User: The target is a DUF982 domain-containing protein from Phyllobacterium: MRDLPFPYVTIETEQLGGTRNISSVEEAADFLEMYWPIKKGEKFVEAKQACIEALEGKIMCTAARSAFIEAAKEADIYVAEKRL

The starting antibody Fv, numbered sequentially along each chain: VH: QVQLQQSDAELVKPGASVKISCKASGYTKTGNRMHWAKQKPEQGLEWIGYINLNSGTIKYNEKFKGKATLTADKSSSTAYMQLNSLTSEDSAVYFCKRTGDDHWGQGTTLTVSS VL: DIQMTQSPASLSVSVGETVTITCRASENVGLNLAWYQQKQGKSPQLLVYAVSKLADGVPSRFSGSGSGTQYSLKINSLQSEDFGSYYCQHSADTPYTFGGGTRLEIK

The two are predicted to dock like this:
Amino acid sequence: MRDLPFPYVTIETEQLGGTRNISSVEEAADFLEMYWPIKKGEKFVEAKQACIEALEGKIMCTAARSAFIEAAKEADIYVAEKRL
Amino acid sequence: QVQLQQSDAELVKPGASVKISCKASGYTKTGNRMHWAKQKPEQGLEWIGYINLNSGTIKYNEKFKGKATLTADKSSSTAYMQLNSLTSEDSAVYFCKRTGDDHWGQGTTLTVSS
Amino acid sequence: DIQMTQSPASLSVSVGETVTITCRASENVGLNLAWYQQKQGKSPQLLVYAVSKLADGVPSRFSGSGSGTQYSLKINSLQSEDFGSYYCQHSADTPYTFGGGTRLEIK
Repeated sequence: MRDLPFPYVTIETEQLGGTRNISSVEEAADFLEMYWPIKKGEKFVEAKQACIEALEGKIMCTAARSAFIEAAKEADIYVAEKRL
Repeated sequence: QVQLQQSDAELVKPGASVKISCKASGYTKTGNRMHWAKQKPEQGLEWIGYINLNSGTIKYNEKFKGKATLTADKSSSTAYMQLNSLTSEDSAVYFCKRTGDDHWGQGTTLTVSS
Repeated sequence: DIQMTQSPASLSVSVGETVTITCRASENVGLNLAWYQQKQGKSPQLLVYAVSKLADGVPSRFSGSGSGTQYSLKINSLQSEDFGSYYCQHSADTPYTFGGGTRLEIK
């Protein structure tokens, strides 16, 4: 299983009832591909690549999580994250 | 119970400006974006833009830049849309809708009449 | 801008019939597609989100499907309360454009 869990990140979505907690690299990758509100931007591209690399075992899942948070802020959908 | 209450219908002359309000009450756990849409009589819906009530970020449909100005008062949970240089083409019902709500505001009818 | 082409523009049908309304997007919108129902004189209400998820309280006779650029709303066994207008809307990229709408009228 390539889920690669991480402490949740809460994001805003139009299509999923307002907010959603994303708690794995696989979930983040799916969201970036299927649900992202603005499919462009430096942090969006970096987050897609980071999720791929984490699923391939090349970087830590926490690095992909950090990239996902930055992409969410760029797209203006970031709400909160679970404190470590 | 969450509700979006819009300001009353407006009858105005061409060239004037109007400011429509949308107040959220009972809100606890939904999205931060307040969207606005236009619907002319017996016509479809046009997306105007949104304002993020938390961050203040605004996105406009390019068609409405210069016509509409979105603002918000975070302390009162109220969003505003100002429409400038009104013409008969601006006569419509204007709706607000918050991300995550199943229901829209009740609509504000704007009539621009010479 | 992503264009949403909705068809048919209007449809006259009887209670008990099944209808399909379609929306075509000018580019891939993924799961960022919703359907709204608007009864005459009322505000729109969310019917379907994420292509196929029913909003709370929406009867199971409604179903959404599609992917990529082609999306459909199906209404099985129409009821009298289903008459009104239907709109698709994407949320893939701003502007979040609506389809042109479908007016569903009693025959």

Reply: All structures and binding outcomes here are computed, and none has been checked by experiment.

User: What happens with glutamine in place of heavy Gly31 and serine in place of light Leu31?

Reply: Predicted affinity is much lower, and the mutant has no reliable pose. In CDR-H1, Gly31 only grazes the target, while CDR-L1's Leu31 rests against target Met34 and Tyr35. Serine may be too small and polar for that hydrophobic patch, though either change could be responsible.

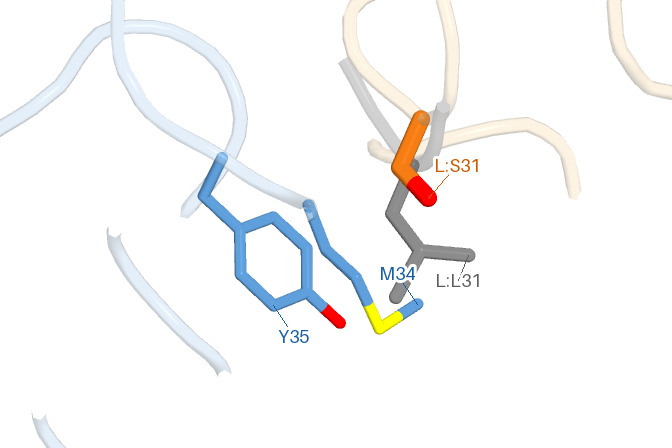
Serine in place of light Leu31 near target Met34 and Tyr35, with the old side chain gray, the new orange and the target blue. The close-ups each come from a single predicted structure, whose polar contacts are dashed; the text goes by what most predictions agree on, which may be fewer bonds.

User: And glutamine in place of heavy Tyr50, with isoleucine in place of light Leu33?

Reply: Predicted affinity is lower, with no dependable pose. CDR-H2's Tyr50 just brushes target Asp76 and CDR-L1's Leu33 has no lasting contact, so the contacts leave this unexplained.

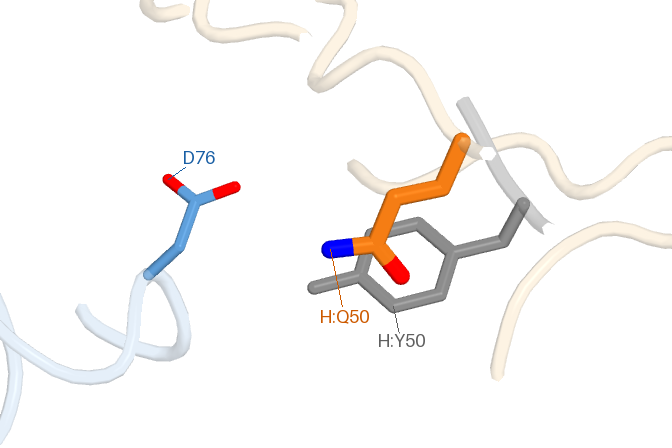
Glutamine in place of heavy Tyr50, beside target Asp76.

User: What about proline in place of heavy Gly31 and phenylalanine in place of light Leu31?

Reply: This mutant has lower predicted affinity and cannot be placed with confidence. Phenylalanine is hydrophobic but may fit target Met34 and Tyr35 less well than leucine. Alternatively, the heavy loop may need glycine's flexibility.

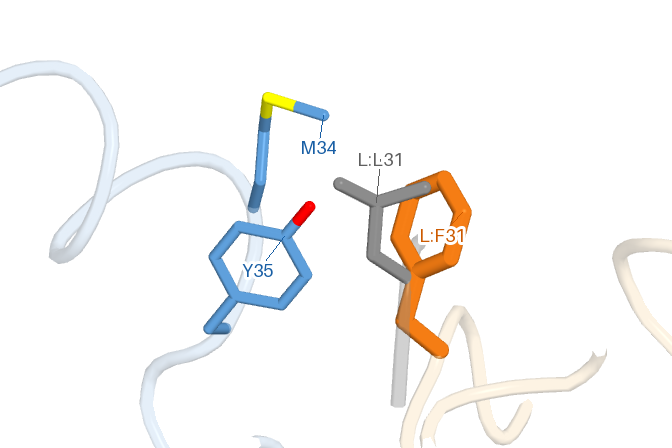
Phenylalanine in place of light Leu31, near target Met34 and Tyr35.

User: Methionine in place of heavy Tyr50 and valine in place of heavy Thr99?

Reply: Predicted affinity falls, and the pose is uncertain. CDR-H3's Thr99 hydrogen-bonds to target Glu14, which the similarly shaped valine cannot do without a hydroxyl. Losing the Tyr50 ring may also matter.

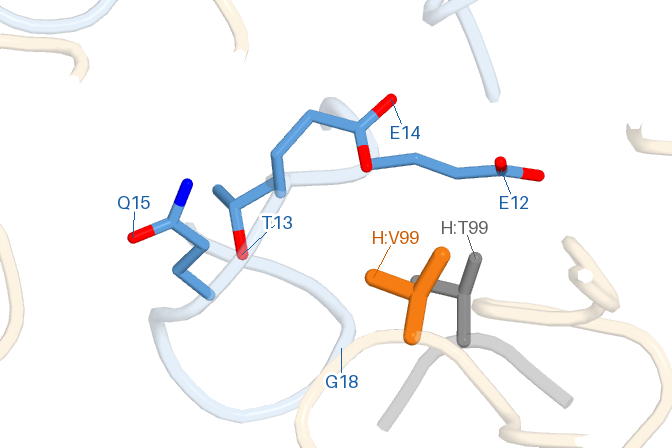
Valine in place of heavy Thr99, near target Glu12 to Gln15.

User: How about phenylalanine in place of heavy Lys29 and isoleucine in place of light Val29?

Reply: Predicted affinity is lower, and no clear pose emerges. Neither CDR1 residue holds the target steadily in the baseline, so any effect may come through loop shape.

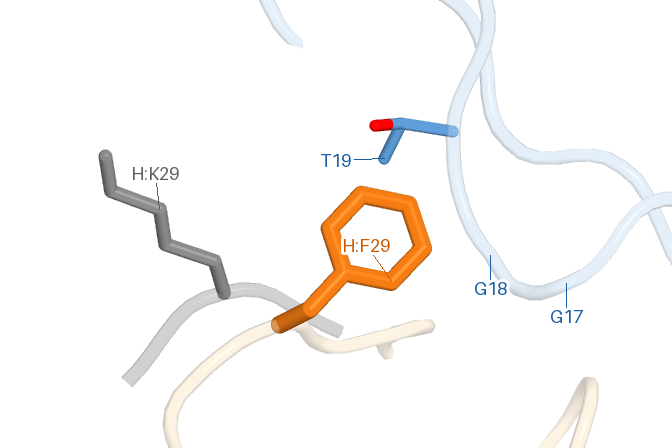
Phenylalanine in place of heavy Lys29, with target Gly17 to Thr19.

User: Arginine in place of heavy Gly100 and serine in place of light Ala92?

Reply: Predicted affinity is much higher, and this becomes the baseline. Both CDR3 positions previously only skimmed the target. Now Arg100 lies against target Gly18, and Ser92, with its added hydroxyl, hydrogen-bonds to target Lys39. Heavy Arg33 also gains a salt bridge to target Glu14. The two changes' contributions cannot be separated here.

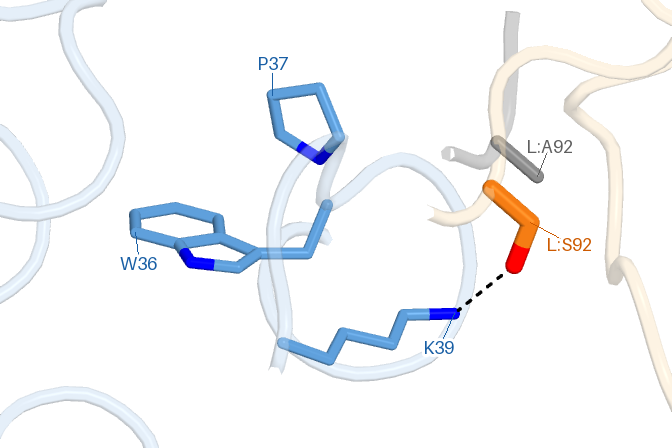
Serine in place of light Ala92, with target Trp36, Pro37 and Lys39.

User: What of asparagine in place of heavy Thr99 and lysine in place of light Gly30?

Reply: Predicted affinity rises, so both changes are kept. Asn99 still packs against target Glu14, and its amide adds hydrogen bonds to target Glu12 and the Thr13 backbone. In CDR-L1, where glycine hardly reached target Met34, lysine lies along it and forms a salt bridge with target Glu33. These gains apparently outweigh losses that include heavy Arg33's bridge to Glu12.

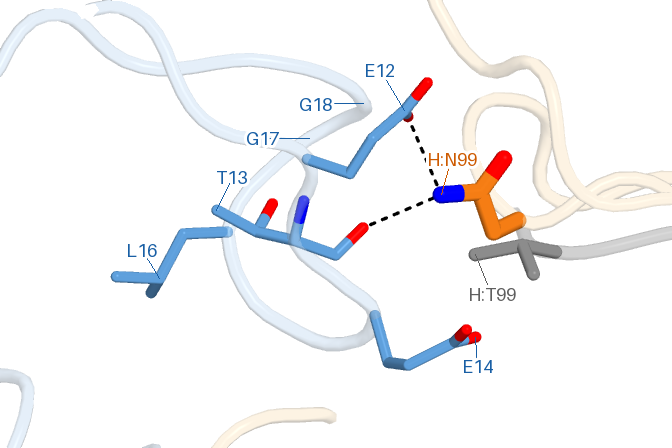
Asparagine in place of heavy Thr99, near target Glu12, Thr13 and Glu14.

User: Valine in place of heavy Asn52 and proline in place of light Ser92?

Reply: Predicted affinity is far lower, without a trustworthy pose. CDR-H2's Asn52 hydrogen-bonds to target Asp76, which valine's side chain cannot do. Ser92 bonds backbone to backbone with target Ile38, and proline, rigid and lacking an amide hydrogen, could disrupt that.

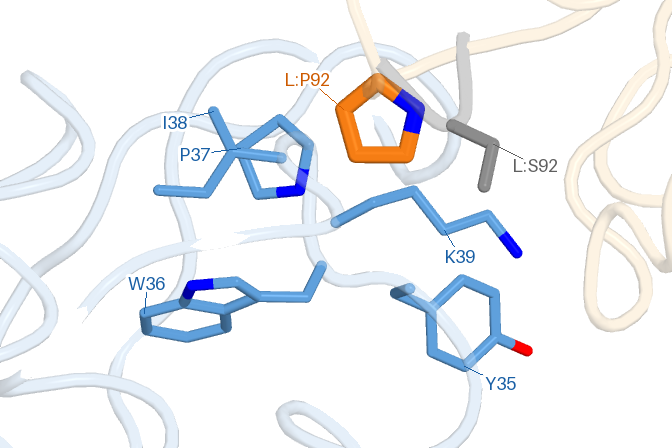
Proline in place of light Ser92, laid onto the baseline pose beside target Tyr35 to Lys39.

User: And tyrosine in place of light Thr94, with arginine in place of light Tyr96?

Reply: The mutant has higher predicted affinity and is the new baseline. In CDR-L3, Thr94 scarcely met target Pro37, whereas the larger tyrosine packs against target Ile38. Arg96 keeps the old hydrogen bond to the Pro37 backbone and adds a salt bridge to target Glu14, plausibly offsetting heavy His35's lost bond there. Heavy Arg33 regains its bridge to target Glu12.

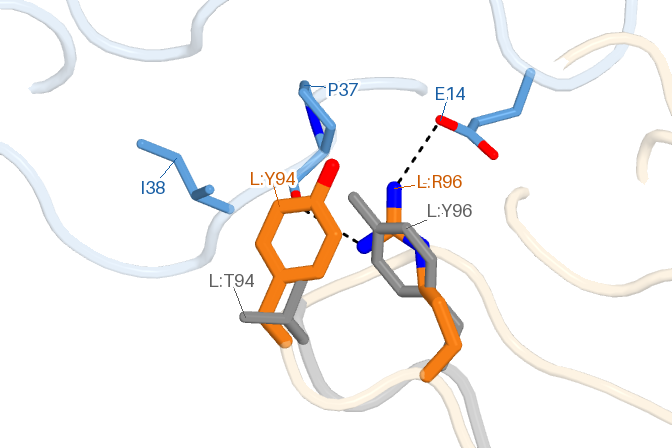
Tyrosine in place of light Thr94 and arginine in place of light Tyr96, with target Glu14, Pro37 and Ile38.

User: Threonine in place of heavy Ser55 and glycine in place of heavy Arg100?

Reply: Predicted affinity is about the same, and the baseline stays. CDR-H2's Thr55 hydrogen-bonds to target Asp76, which serine only brushed. Glycine trades arginine's packing on target Gly17 and Gly18 for a backbone bond to Gly17, while some contacts with target Glu12 fade. Arg100 looks dispensable here, unless threonine compensates.

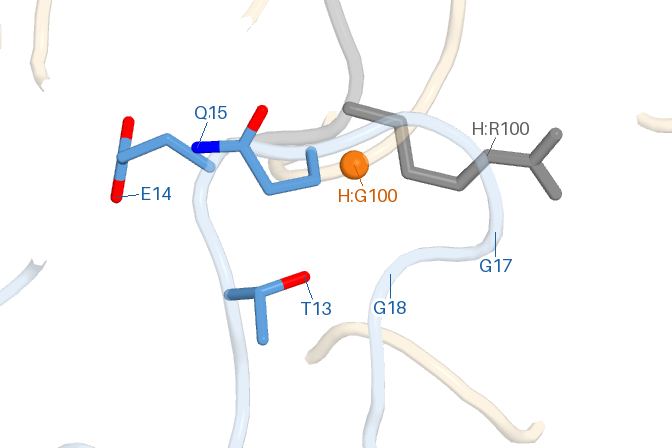
Glycine in place of heavy Arg100, near target Gly17 and Gly18.

User: What about leucine in place of both heavy Asp101 and heavy Asp102?

Reply: Predicted affinity drops sharply. Asp101 only grazes target Glu14 and Gln15, and neither Asp102 nor the leucines make steady contact. The contacts explain little, but the aspartates may support CDR-H3's shape.

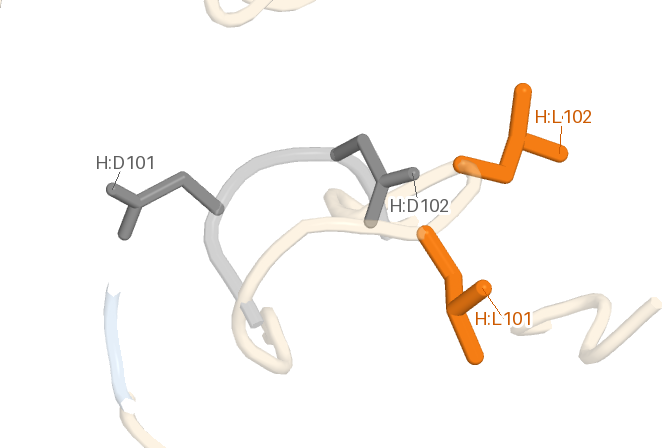
Leucines in place of heavy Asp101 and Asp102, with the old binder laid onto the new pose and no target residue close enough to draw.

User: Valine in place of light Leu31 and aspartate in place of light Asn32?

Reply: Predicted affinity is much lower. In CDR-L1, valine still touches target Met34 and Tyr35 but loses the backbone bond to Met34. Asn32 packed against Tyr35 and hydrogen-bonded to the target Trp36 backbone, while aspartate engages target Gln15 and Lys39 instead. Light Asn28 and Lys30 also lose hydrogen bonds, suggesting that a new salt bridge to Lys39 cannot replace this network.

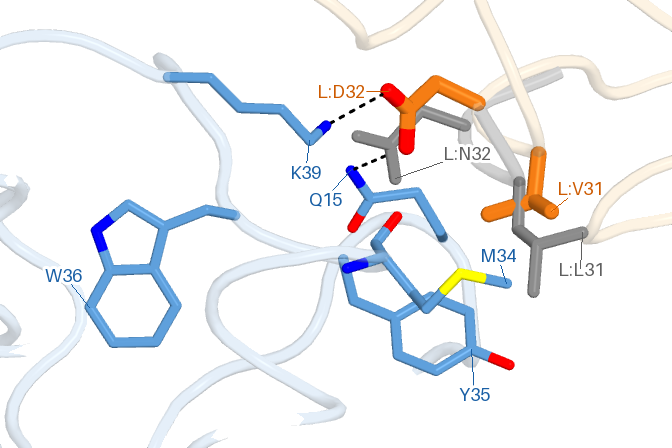
Valine in place of light Leu31 and aspartate in place of light Asn32, with target Gln15, Met34 to Trp36 and Lys39.

User: Glycine in place of heavy Arg100, now with phenylalanine in place of light Asn32?

Reply: Here predicted affinity is far lower. Gly100 again bonds to the target Gly17 backbone, as in the mutant that tolerated it, so phenylalanine is the likelier cause. Its ring packs against target Glu14, Met34, Tyr35 and Trp36 but cannot supply asparagine's hydrogen bond.

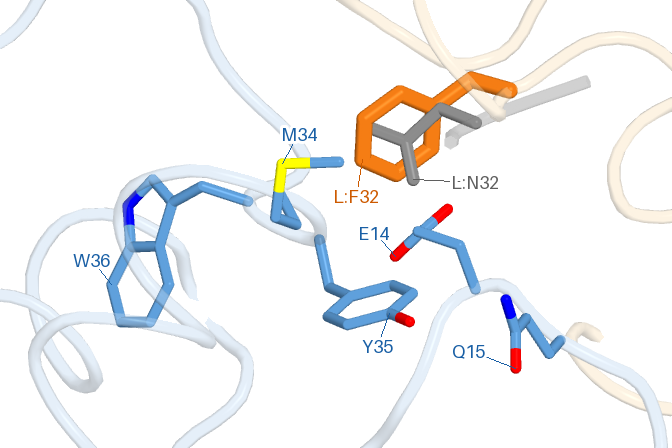
Phenylalanine in place of light Asn32, among target Glu14, Gln15 and Met34 to Trp36.

User: Isoleucine in place of light Asn32 and valine in place of light Arg96?

Reply: Predicted affinity falls steeply, and no reliable pose remains. These nonpolar side chains can provide neither Asn32's bond to target Trp36 nor Arg96's links to target Glu14 and Pro37. Either loss could matter.

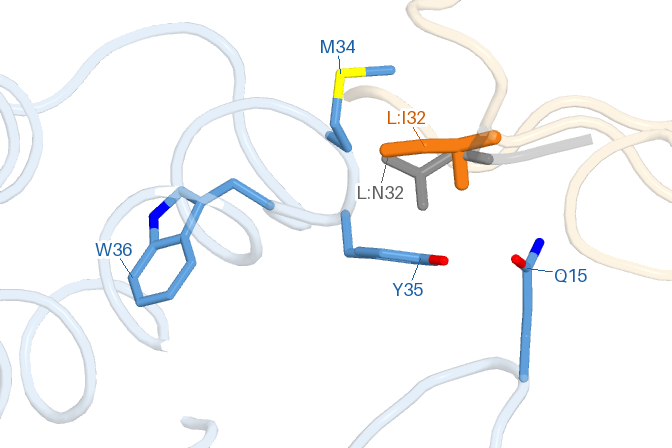
Isoleucine in place of light Asn32, laid onto the baseline pose near target Gln15 and Met34 to Trp36.

User: How about asparagine in place of heavy Asp101 and methionine in place of light Asp93?

Reply: The mutant's predicted affinity is much lower. CDR-L3's Asp93 lies against target Ile38 and Lys39 and hydrogen-bonds to the Lys39 backbone, whereas methionine makes no steady contact. Neither does Asn101, and removing that charge might separately unsettle CDR-H3.

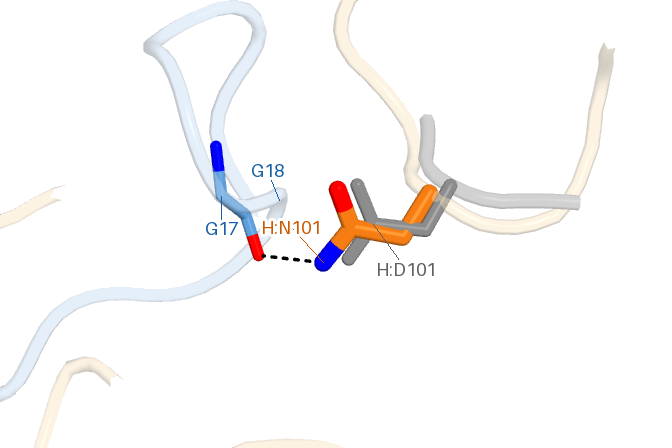
Asparagine in place of heavy Asp101, with the old binder laid onto the new pose near target Gly17 and Gly18.

User: Threonine in place of heavy Lys29 and asparagine in place of heavy Arg100?

Reply: Predicted affinity is essentially unchanged, so the baseline stands. Threonine loses lysine's faint contact with target Thr19, and Asn100 only skims target Leu16 and Gly17. Arginine's packing again seems to add little.

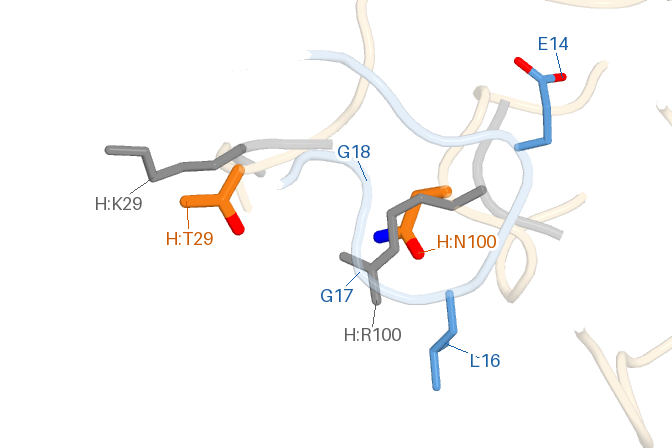
Threonine in place of heavy Lys29 and asparagine in place of heavy Arg100, with target Glu14 and Leu16 to Gly18.

User: Leucine in place of heavy Arg100 and aspartate in place of light Asn32?

Reply: Predicted affinity is far lower. Leu100 loses arginine's packing and hardly touches target Glu14. Asp32 again bridges to target Lys39 and gives up the Trp36 backbone bond, perhaps because a charged carboxylate cannot donate hydrogen bonds. Since position 100 tolerates other changes, aspartate is the stronger suspect.

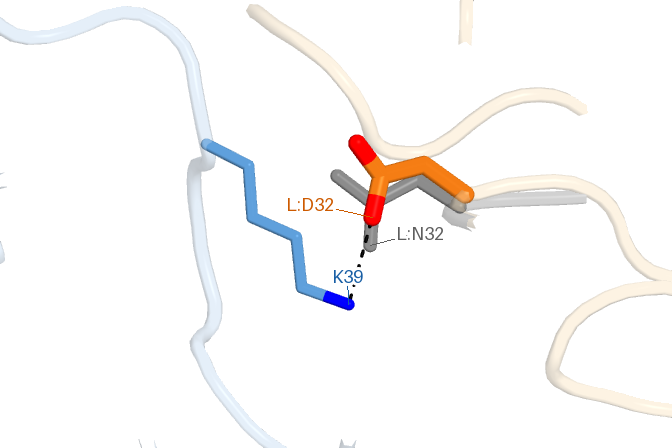
Aspartate in place of light Asn32 near target Lys39, with the old binder laid onto the new pose.

User: And asparagine in place of heavy Arg33, with isoleucine in place of heavy Tyr50?

Reply: Predicted affinity is much lower, with no dependable pose. CDR-H1's Arg33 forms salt bridges with target Glu12 and Glu14, which short, neutral asparagine cannot. Tyr50 hydrogen-bonds to target Asp76 in this baseline, and isoleucine has no hydroxyl to do so.

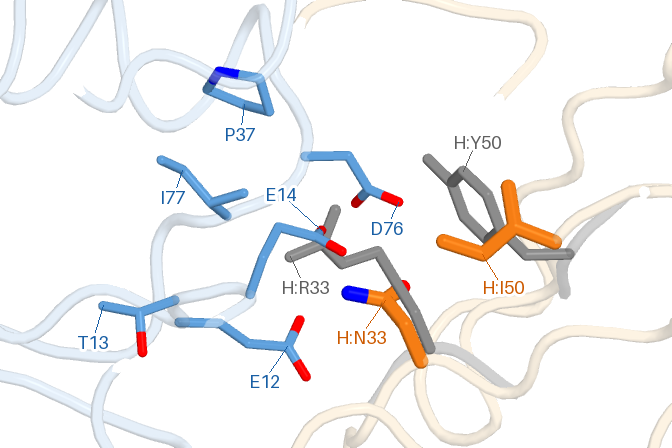
Asparagine in place of heavy Arg33 and isoleucine in place of heavy Tyr50, laid onto the baseline pose near target Glu12, Glu14 and Asp76.

User: Which design is best overall?

Reply: The one carrying heavy Asn99 and Arg100 with light Lys30, Ser92, Tyr94 and Arg96. Its modelled interface is confident, and its predicted affinity is much higher than at the start.

Its sequences are: VH: QVQLQQSDAELVKPGASVKISCKASGYTKTGNRMHWAKQKPEQGLEWIGYINLNSGTIKYNEKFKGKATLTADKSSSTAYMQLNSLTSEDSAVYFCKRNRDDHWGQGTTLTVSS VL: DIQMTQSPASLSVSVGETVTITCRASENVKLNLAWYQQKQGKSPQLLVYAVSKLADGVPSRFSGSGSGTQYSLKINSLQSEDFGSYYCQHSSDYPRTFGGGTRLEIK

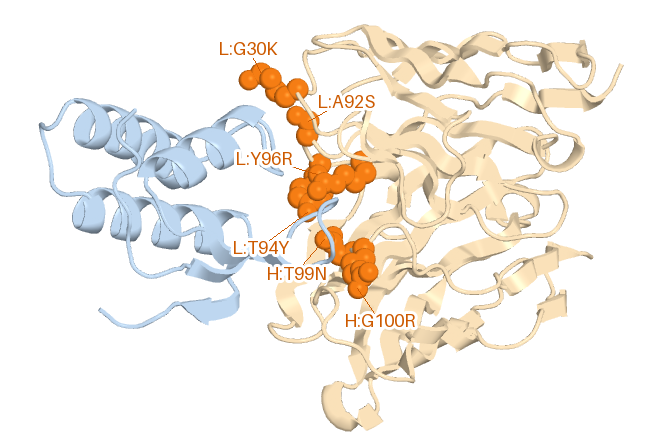
The final complex, with the target pale blue, the binder pale orange and the changed side chains as orange spheres.

User: What does this target want from a binder?

Reply: The predictions favor positive charges facing its glutamates: heavy Arg33 at Glu12 and Glu14, light Arg96 at Glu14, and light Lys30 at Glu33. They favor hydrogen-bonding side chains at heavy Tyr50 and Asn52 for target Asp76, and at heavy Asn99 for the target Thr13 backbone.

Along target Met34 to Lys39, they favor hydrophobic packing from light Leu31 and Tyr94, with light Asn32 and Asp93 bonding to the target's backbone and a small, polar light Ser92 alongside. Heavy position 100 appears more forgiving.

Because changes come in pairs, individual roles remain inferences. Still, the predictions argue against making the polar contacts hydrophobic, replacing light Asn32 even to gain packing or a salt bridge, and removing heavy Asp101 just because it makes little contact.